A tyrosine at the end of a helix marks this site on ribonucleotide reductase from Mycoplasma, with a leucine and a histidine on either side and another helix nearby. The binder is a nanobody, and both chains are numbered sequentially as shown, without an antibody numbering scheme.

Target (possibly a single domain): MLLAYISRTNNIQNIVNKLSLDAKSIINISDNPDLILEQDFCLLTYTDFLGQIPDIVLSFLSKNSLKLKAVAGSGNRNFGRNFCGAAKKIQELYHVPIVALFELSGDDESIRNFKEFLITH

Starting nanobody: QVQLVESGGGLVQPGGSLRLSCAASGSISSFIAMGWYRQAPGEQRESVASMTRDGGINYADSVKGRFTISRDNAKNTVALQMNSLKPEDTAVYYCHAFEYSNGRQSEYWGQGTQVTVSS

Predicted starting complex, target first:
């Protein structure tokens, strides 16, 4: 499964680097904001400062939501109920499973489990 | 400001059908997503069905095959056809819209319509 991601503060970029996926399986949304995907993908996103979906993610999904099959988030647990709010809202709007929620740059076990999901789906 | 008004709720026996309708003040084609949530007493509100602007139609697993969401742009409405109703479907059903405009994300909710499935 392709991984499309967006990173603001390096937390998500660190996760993506630790995943060590084939470069063909990875889409950086910031570098490809207008790309239309022809394959199923998982989205890995941060939550913006107001607990909302990042604007660039909304724009990307407006063109690609038919291929969206899963979502993952990274966030700060200090936000309490707003932890990974963007991923949770995307689950509600598009009815896709949340397959991972990372605190900041994640831990090794969570990253390994997420890689297993991406490789086997 | 957008207003959403639901109708079509009521009391029905198990196995019965209801059709909910949601009228919107404005074009529904401008929303990123539109759909239905439900909330039973003492439970969290859950997303039941959604339509996205790019043509996606999505359902919660608990209603797949029984519920059908549709829209009528000419009437500016979104409908939820609910068949094979079960007592577990008893809830207040809310029309919901998600809009992104002028750099702002907005959610709109209807007042809710009661659906009761009981013998």
């Amino acid at each position: 499964m392709l991984l499309a991601y967006i990173s603001r503060t390096n937390n998500i970029q660190n996760i993506v680097n630790k995943l060590s996926l084939d470069a063909k399986s990875i889409i950086n949304i910031s570098d490809n904001p207008d790309l239309i995907l022809e394959q199923d993908f998982c989205l890995l996103t941060y939550t913006d400062f107001l607990g909302q979906i990042p604007d660039i993610v909304l724009s990307f999904l407006s063109k690609n939501s038919l291929k969206l099959k899963a979502v993952a988030g990274s966030g700060n647990r200090n936000f309490g109920r707003n932890f990974c709010g963007a991923a949770k809202k995307i689950q509600e709007l598009y009815h896709v499973p949340i397959v991972a929620l990372f605190e900041l740059s994640g831990d090794d076990e969570s990253i390994r489990n997420f890689k297993e999901f991406l490789i086997t789906h | 400001q957008v207003q959403l008004v639901e109708s079509g709720g009521g009391l029905v026996q198990p196995g019965g059908s209801l059709r909910l309708s949601c009228a919107a003040s404005g074009s529904i084609s401008s929303f990123i997503a539109m759909g239905w949530y439900r909330q039973a007493p003492g439970e969290q509100r859950e997303s039941v069905a959604s339509m996205t602007r790019d043509g996606g139609i999505n359902y919660a697993d608990s209603v797949k095959g029984r519920f059908t969401i549709s829209r009528d742009n000419a009437k500016n409405t979104v409908a939820l056809q609910m068949n094979s109703l079960k007592p577990e479907d008893t809830a207040v059903y809310y029309c919901h819209a998600f809009e992104y405009s002028n750099g702002r994300q907005s959610e709109y909710w209807g007042q809710g319509t009661q659906v009761t499935v009981s013998s």

The structures and outcomes below are unverified predictions from a structural model, not measurements. Every mutation is in the nanobody. Each design is built on the baseline, the best design so far, and its mutations are kept only if it becomes the new baseline.

## Design 1

R53, in CDR2, grazes target S62, while E107, in CDR3, forms a salt bridge with target K89. What does R53K + E107L do?

Result: Computed binding goes down sharply, and the model cannot place the nanobody reliably. Lysine preserves the charge at 53, so the likelier cause is that leucine cannot pair with K89.

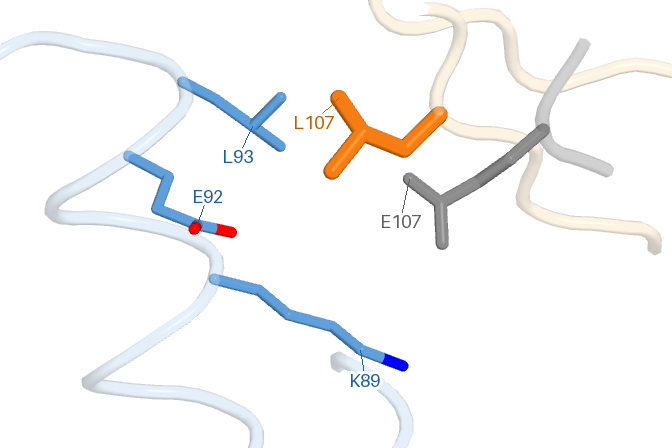
E107L near target K89, E92 and L93, with the old side chain gray, the new one orange and target residues blue. These views use one predicted model apiece and draw its polar contacts as dashes; the text goes by what most predictions agree on, which may be fewer bonds.

## Design 2

How does R53G + E107F fare at the same positions, which face target S62 and K89?

Result: It scores far below the baseline, with no dependable binding mode. Phenylalanine also forfeits the salt bridge, which suggests the acid matters, although R53 changes in both designs.

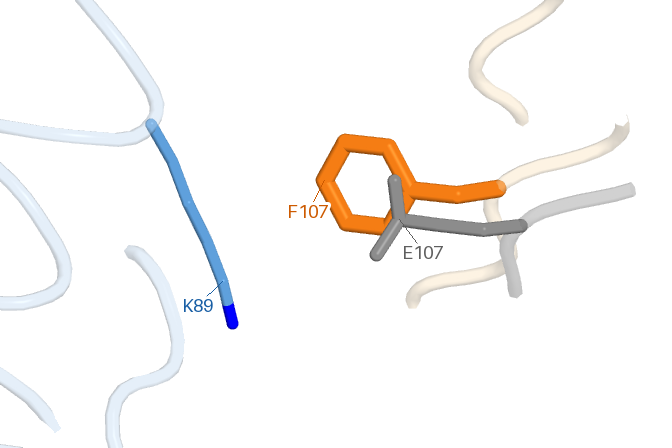
E107F beside target K89.

## Design 3

In CDR2, D54 hydrogen-bonds to target S65, including its backbone, and rests against L66, which G55 brushes. What follows from D54E + G55D?

Result: The pair is predicted to destabilize the complex greatly, leaving its geometry uncertain. Glutamate may overreach the hydrogen-bonding position, or the loop may need glycine's flexibility at 55.

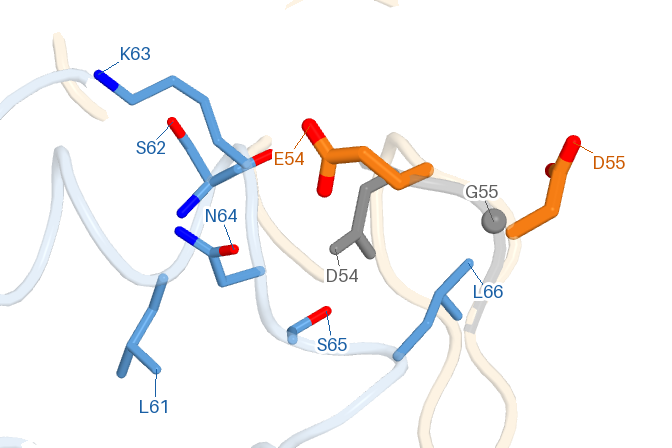
D54E + G55D laid onto the baseline pose, near target L61 through L66.

## Design 4

S30, in CDR1, makes no lasting target contact, whereas D54 bonds to target S65. What is the effect of S30A + D54N?

Result: Predicted affinity is much lower, and no trustworthy pose emerges. D54N is the likelier cause: asparagine is similar in size but uncharged, and replaces an acceptor oxygen with a donor group.

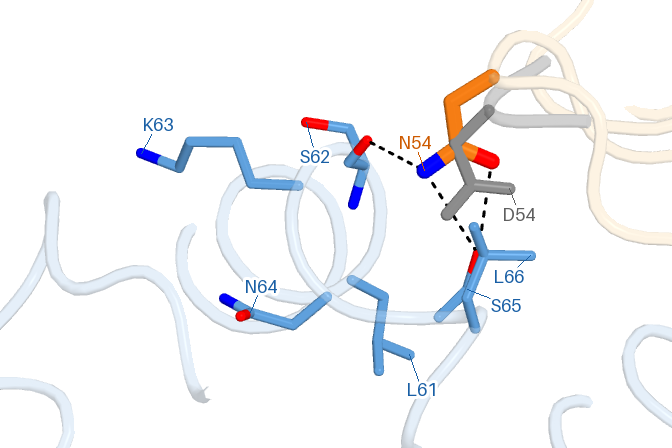
D54N near target L61 through L66.

## Design 5

T52, in CDR2, lies against target Y94, and F98, in CDR3, against target L58 and L93. How does T52S + F98I compare with the baseline?

Result: It underperforms badly in silico, without a settled pose. Both side chains shrink, plausibly thinning the nonpolar contact, but their effects cannot be separated.

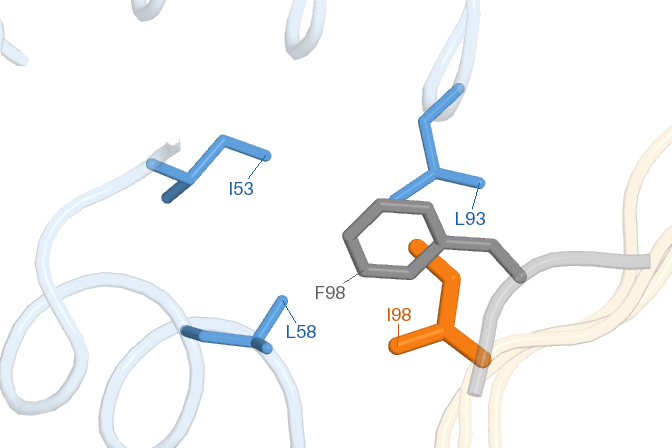
F98I near target I53, L58 and L93.

## Design 6

Q105, in CDR3, touches target Q52 and L58 and hydrogen-bonds to target D55 and the I53 backbone. With D54 bonded to target S65, what does D54N + Q105E do?

Result: Computed binding falls steeply, and the nanobody's placement is unclear. Glutamate lacks glutamine's donor group and may repel target D55, though D54N could account for the loss alone.

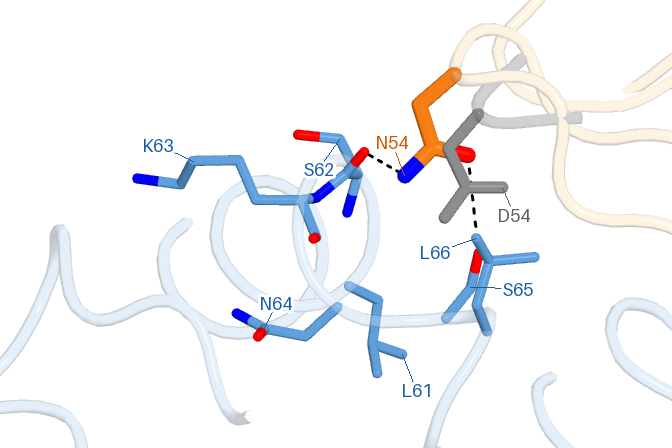
D54N near target L61 through L66.

## Design 7

G56, in CDR2, skims target L66. Y100, in CDR3, hydrogen-bonds to target D55 and leans on both it and L58. What happens with G56R + Y100L?

Result: The design scores far below the baseline and has no reliable pose. Arginine adds charge beside a target leucine, and Y100L removes a hydrogen-bonding hydroxyl, but this design cannot show which matters.

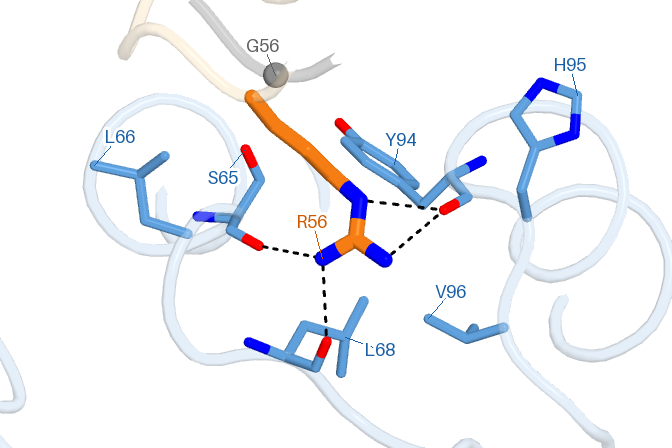
G56R near target S65, L66, L68, Y94, H95 and V96.

## Design 8

G56 sits near target L66, and F98 spans target L58 and L93. Where does G56E + F98V leave the complex?

Result: Predicted affinity is far lower, with no convincing arrangement of the chains. Valine may be too short to reach both leucines, or a charge may be unwelcome at 56.

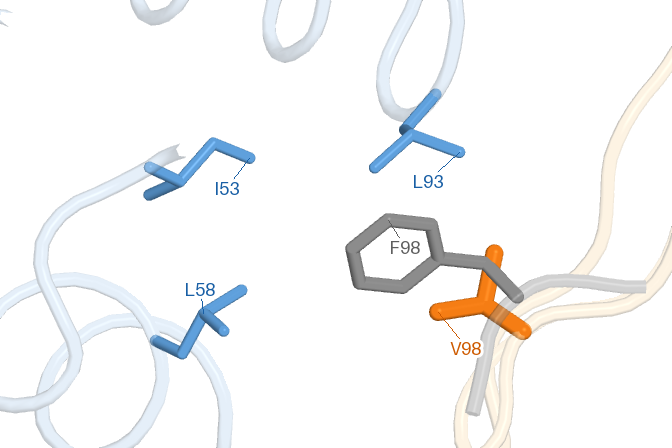
G56E + F98V, with position 98 shown on the baseline pose near target I53, L58 and L93.

## Design 9

A33, in CDR1, only just reaches target L93, and S106, in CDR3, has no persistent target contact. What comes of A33V + S106T?

Result: Computed binding goes up, and this becomes the baseline. V33 nestles against target L93 and Y94, while T106 stays out of contact. In CDR2, T52 now touches and hydrogen-bonds to target S65, and D54 meets S62. Valine probably fills spare room beside the nonpolar residues, although it is never tested alone.

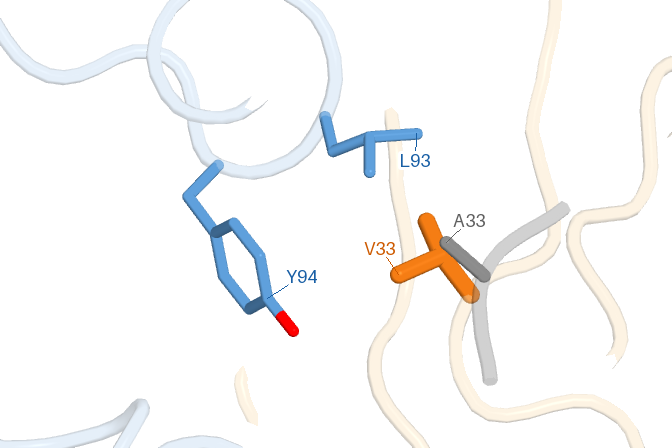
A33V beside target L93 and Y94.

## Design 10

T52 now bonds to target S65 and touches both it and Y94, while G56 grazes target S65 and L66. How does T52S + G56S perform?

Result: It underperforms in silico. S52 keeps the hydrogen bond but loses the close packing, and D54 leaves target S62. S56 settles against target S65 and L66, and nanobody N58 gains a bond to the target Y94 backbone. These gains apparently cannot replace threonine's methyl group.

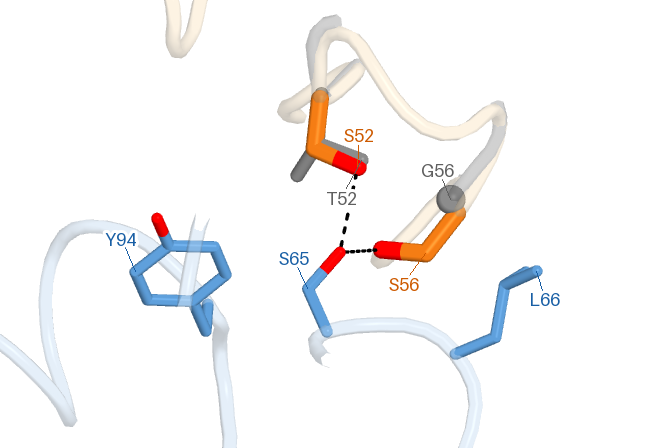
T52S + G56S near target S65, L66 and Y94.

## Design 11

In CDR2, S50 hydrogen-bonds to the backbone of target L93, and Y59 brushes target H95. What does S50G + Y59W change?

Result: Predicted affinity is lower. G50 makes no stable contact, W59 still only brushes H95, and D54 loses its contact with target S62. The missing serine hydroxyl is the simplest explanation.

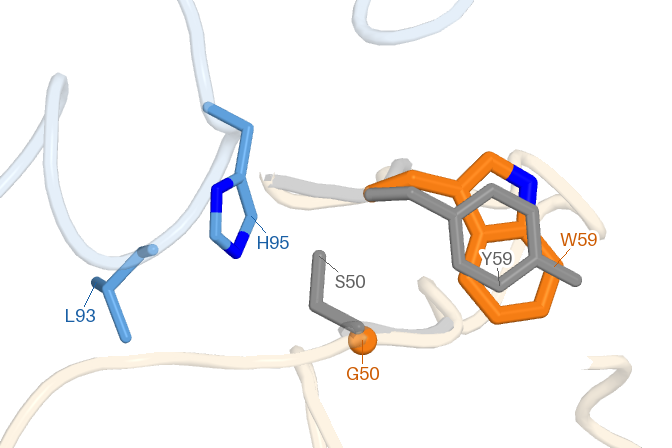
S50G + Y59W near target L93 and H95.

## Design 12

S50 bonds to the backbone of target L93, a residue that H96, in CDR3, touches lightly. What is the outcome of S50H + H96L?

Result: The mutations are predicted to destabilize the complex severely, and no pose is credible. Histidine may be too bulky where serine approaches the target backbone, though H96L could contribute.

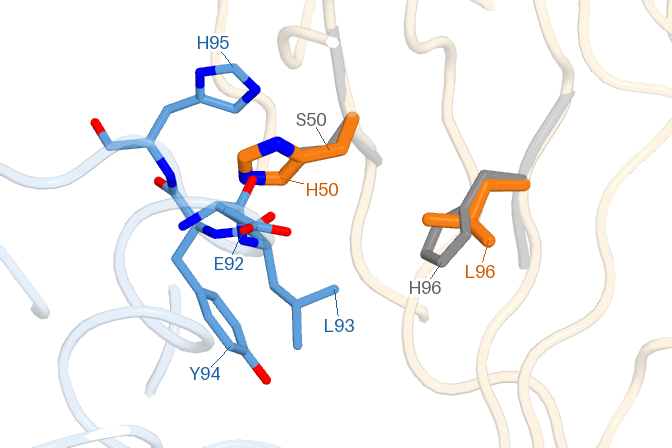
S50H + H96L laid onto the baseline pose, near target E92, L93, Y94 and H95.

## Design 13

S30 has no regular target partner, while Y100 bonds to target D55 and lies against it and L58. How does S30R + Y100L fare?

Result: It outperforms the baseline in silico and replaces it. R30 makes no lasting contact. L100 still rests on target D55 but gives up the hydrogen bond and L58, and V33 loses its hold on target L93. These contacts do not explain the gain. Leucine is evidently tolerated at 100 here, which hints that G56R caused the drop in design 7.

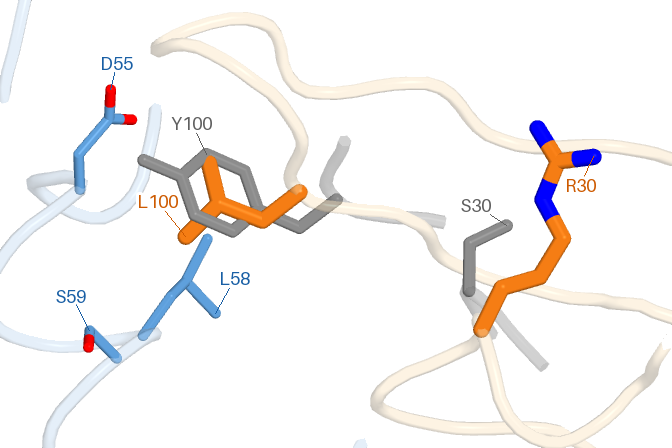
S30R + Y100L, with target D55, L58 and S59.

## Design 14

R53 skims target S62, and F98 contacts target L58 and L93. What does R53Q + F98W do?

Result: Computed binding goes down markedly. Q53 remains a glancing contact, W98 keeps L93 but loses L58, and Q105 slips off target Q52. The larger ring may fit poorly between the leucines and shift CDR3, though losing arginine could also matter.

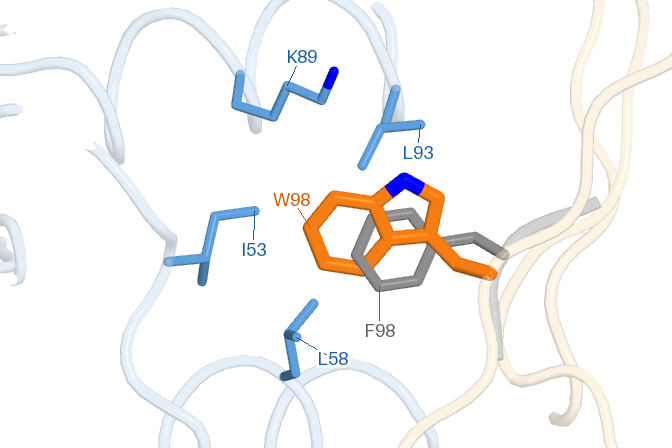
F98W near target I53, L58, K89 and L93.

## Design 15

With S50 bonded to the target L93 backbone and Y59 just touching target H95, what follows from S50R + Y59W?

Result: The design scores far below the baseline, and its pose is unresolved. Y59W accompanied a milder loss in design 11, so arginine probably crowds a space suited to serine.

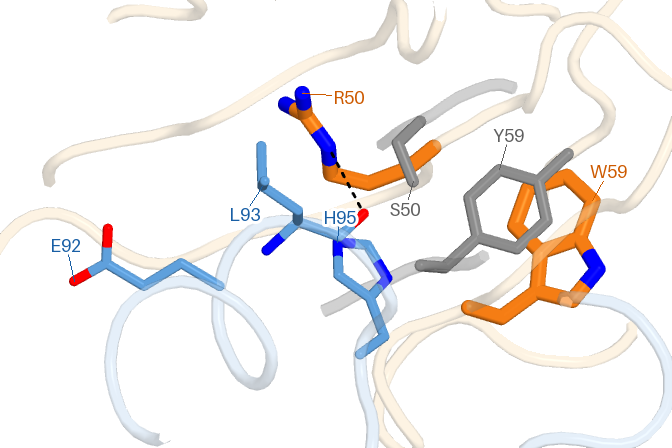
S50R + Y59W near target E92, L93 and H95.

## Design 16

G56 lightly touches target S65 and L66, while F98 lies across target L58 and L93. How does G56L + F98I compare?

Result: Predicted affinity is essentially unchanged, so the baseline stays. L56 spreads along target K63 through L66, while I98 only grazes its leucines. V33 and framework Y37 shift onto target L93, leaving Y94 and E92 respectively, and T52 gains a bond to the target S62 backbone. The added contact at 56 may offset the loss at 98.

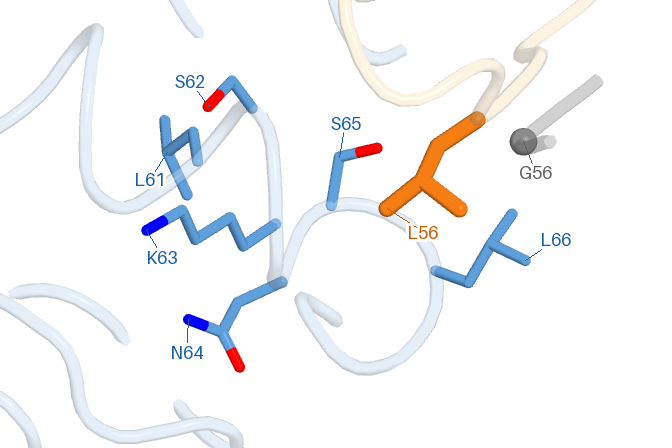
G56L near target L61 through L66.

## Design 17

G55 brushes target L66, and L100 rests on target D55. What is the effect of G55K + L100F?

Result: Computed binding goes down. K55 makes only a glancing contact, while F100 reaches target D55, L58 and S59, and V33 regains target L93. However, nanobody I32 loses target L58, and D54 loses target S62 and a bond to the N64 backbone. The ring may displace I32, or replacing glycine may disturb CDR2.

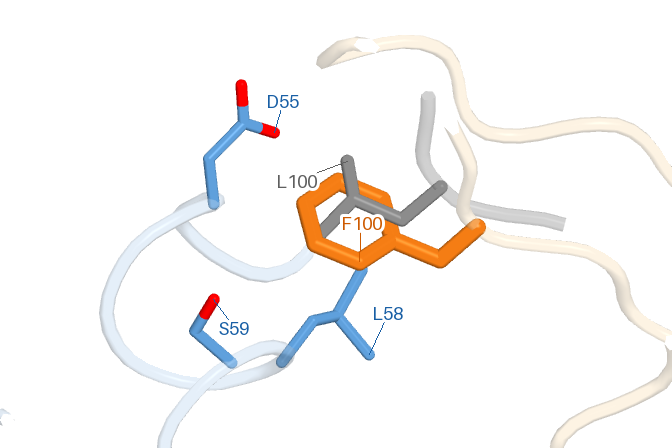
L100F near target D55, L58 and S59.

## What the target favors

The best design overall is design 13, carrying S30R + A33V + Y100L + S106T. It scores far above the starting nanobody, and its interface is confidently predicted.

Final nanobody: QVQLVESGGGLVQPGGSLRLSCAASGSISRFIVMGWYRQAPGEQRESVASMTRDGGINYADSVKGRFTISRDNAKNTVALQMNSLKPEDTAVYYCHAFELSNGRQTEYWGQGTQVTVSS

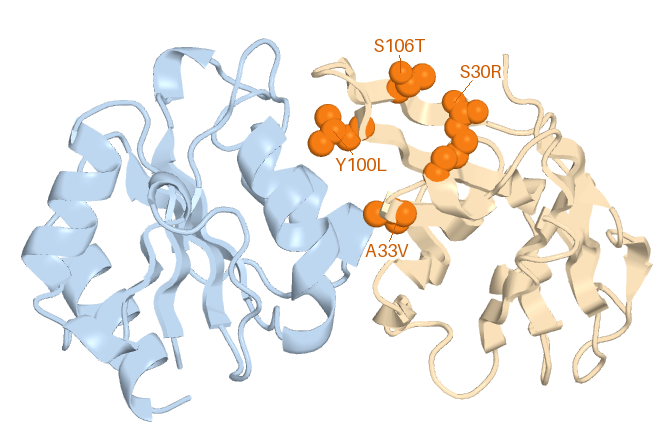
The final complex, with the target pale blue, the nanobody pale orange and side chains that differ from the start as orange spheres.

The predictions favor well-fitted nonpolar contact with target L58, L93 and Y94. In the nanobody, I32 and F98 cover L58, F98 also reaches L93, and V33, T52 and N58 meet Y94. Phenylalanine appears the best size at 98, while leucine suffices at 100.

Around this patch, the model favors specific polar partners: a small hydroxyl at 50 for the target L93 backbone, threonine at 52 and aspartate at 54 for target S65, glutamine at 105 for target I53 and D55, and an acid at 107 for target K89. Framework Y37 and S47, never mutated here, hydrogen-bond to target E92, with S47 also reaching H95.

The predictions argue against bulk at 50, charged residues at 55 or 56, tryptophan at 98, and replacing D54 or E107. Because every design changes two residues, these preferences are inferences, and additional contacts alone do not guarantee higher predicted affinity.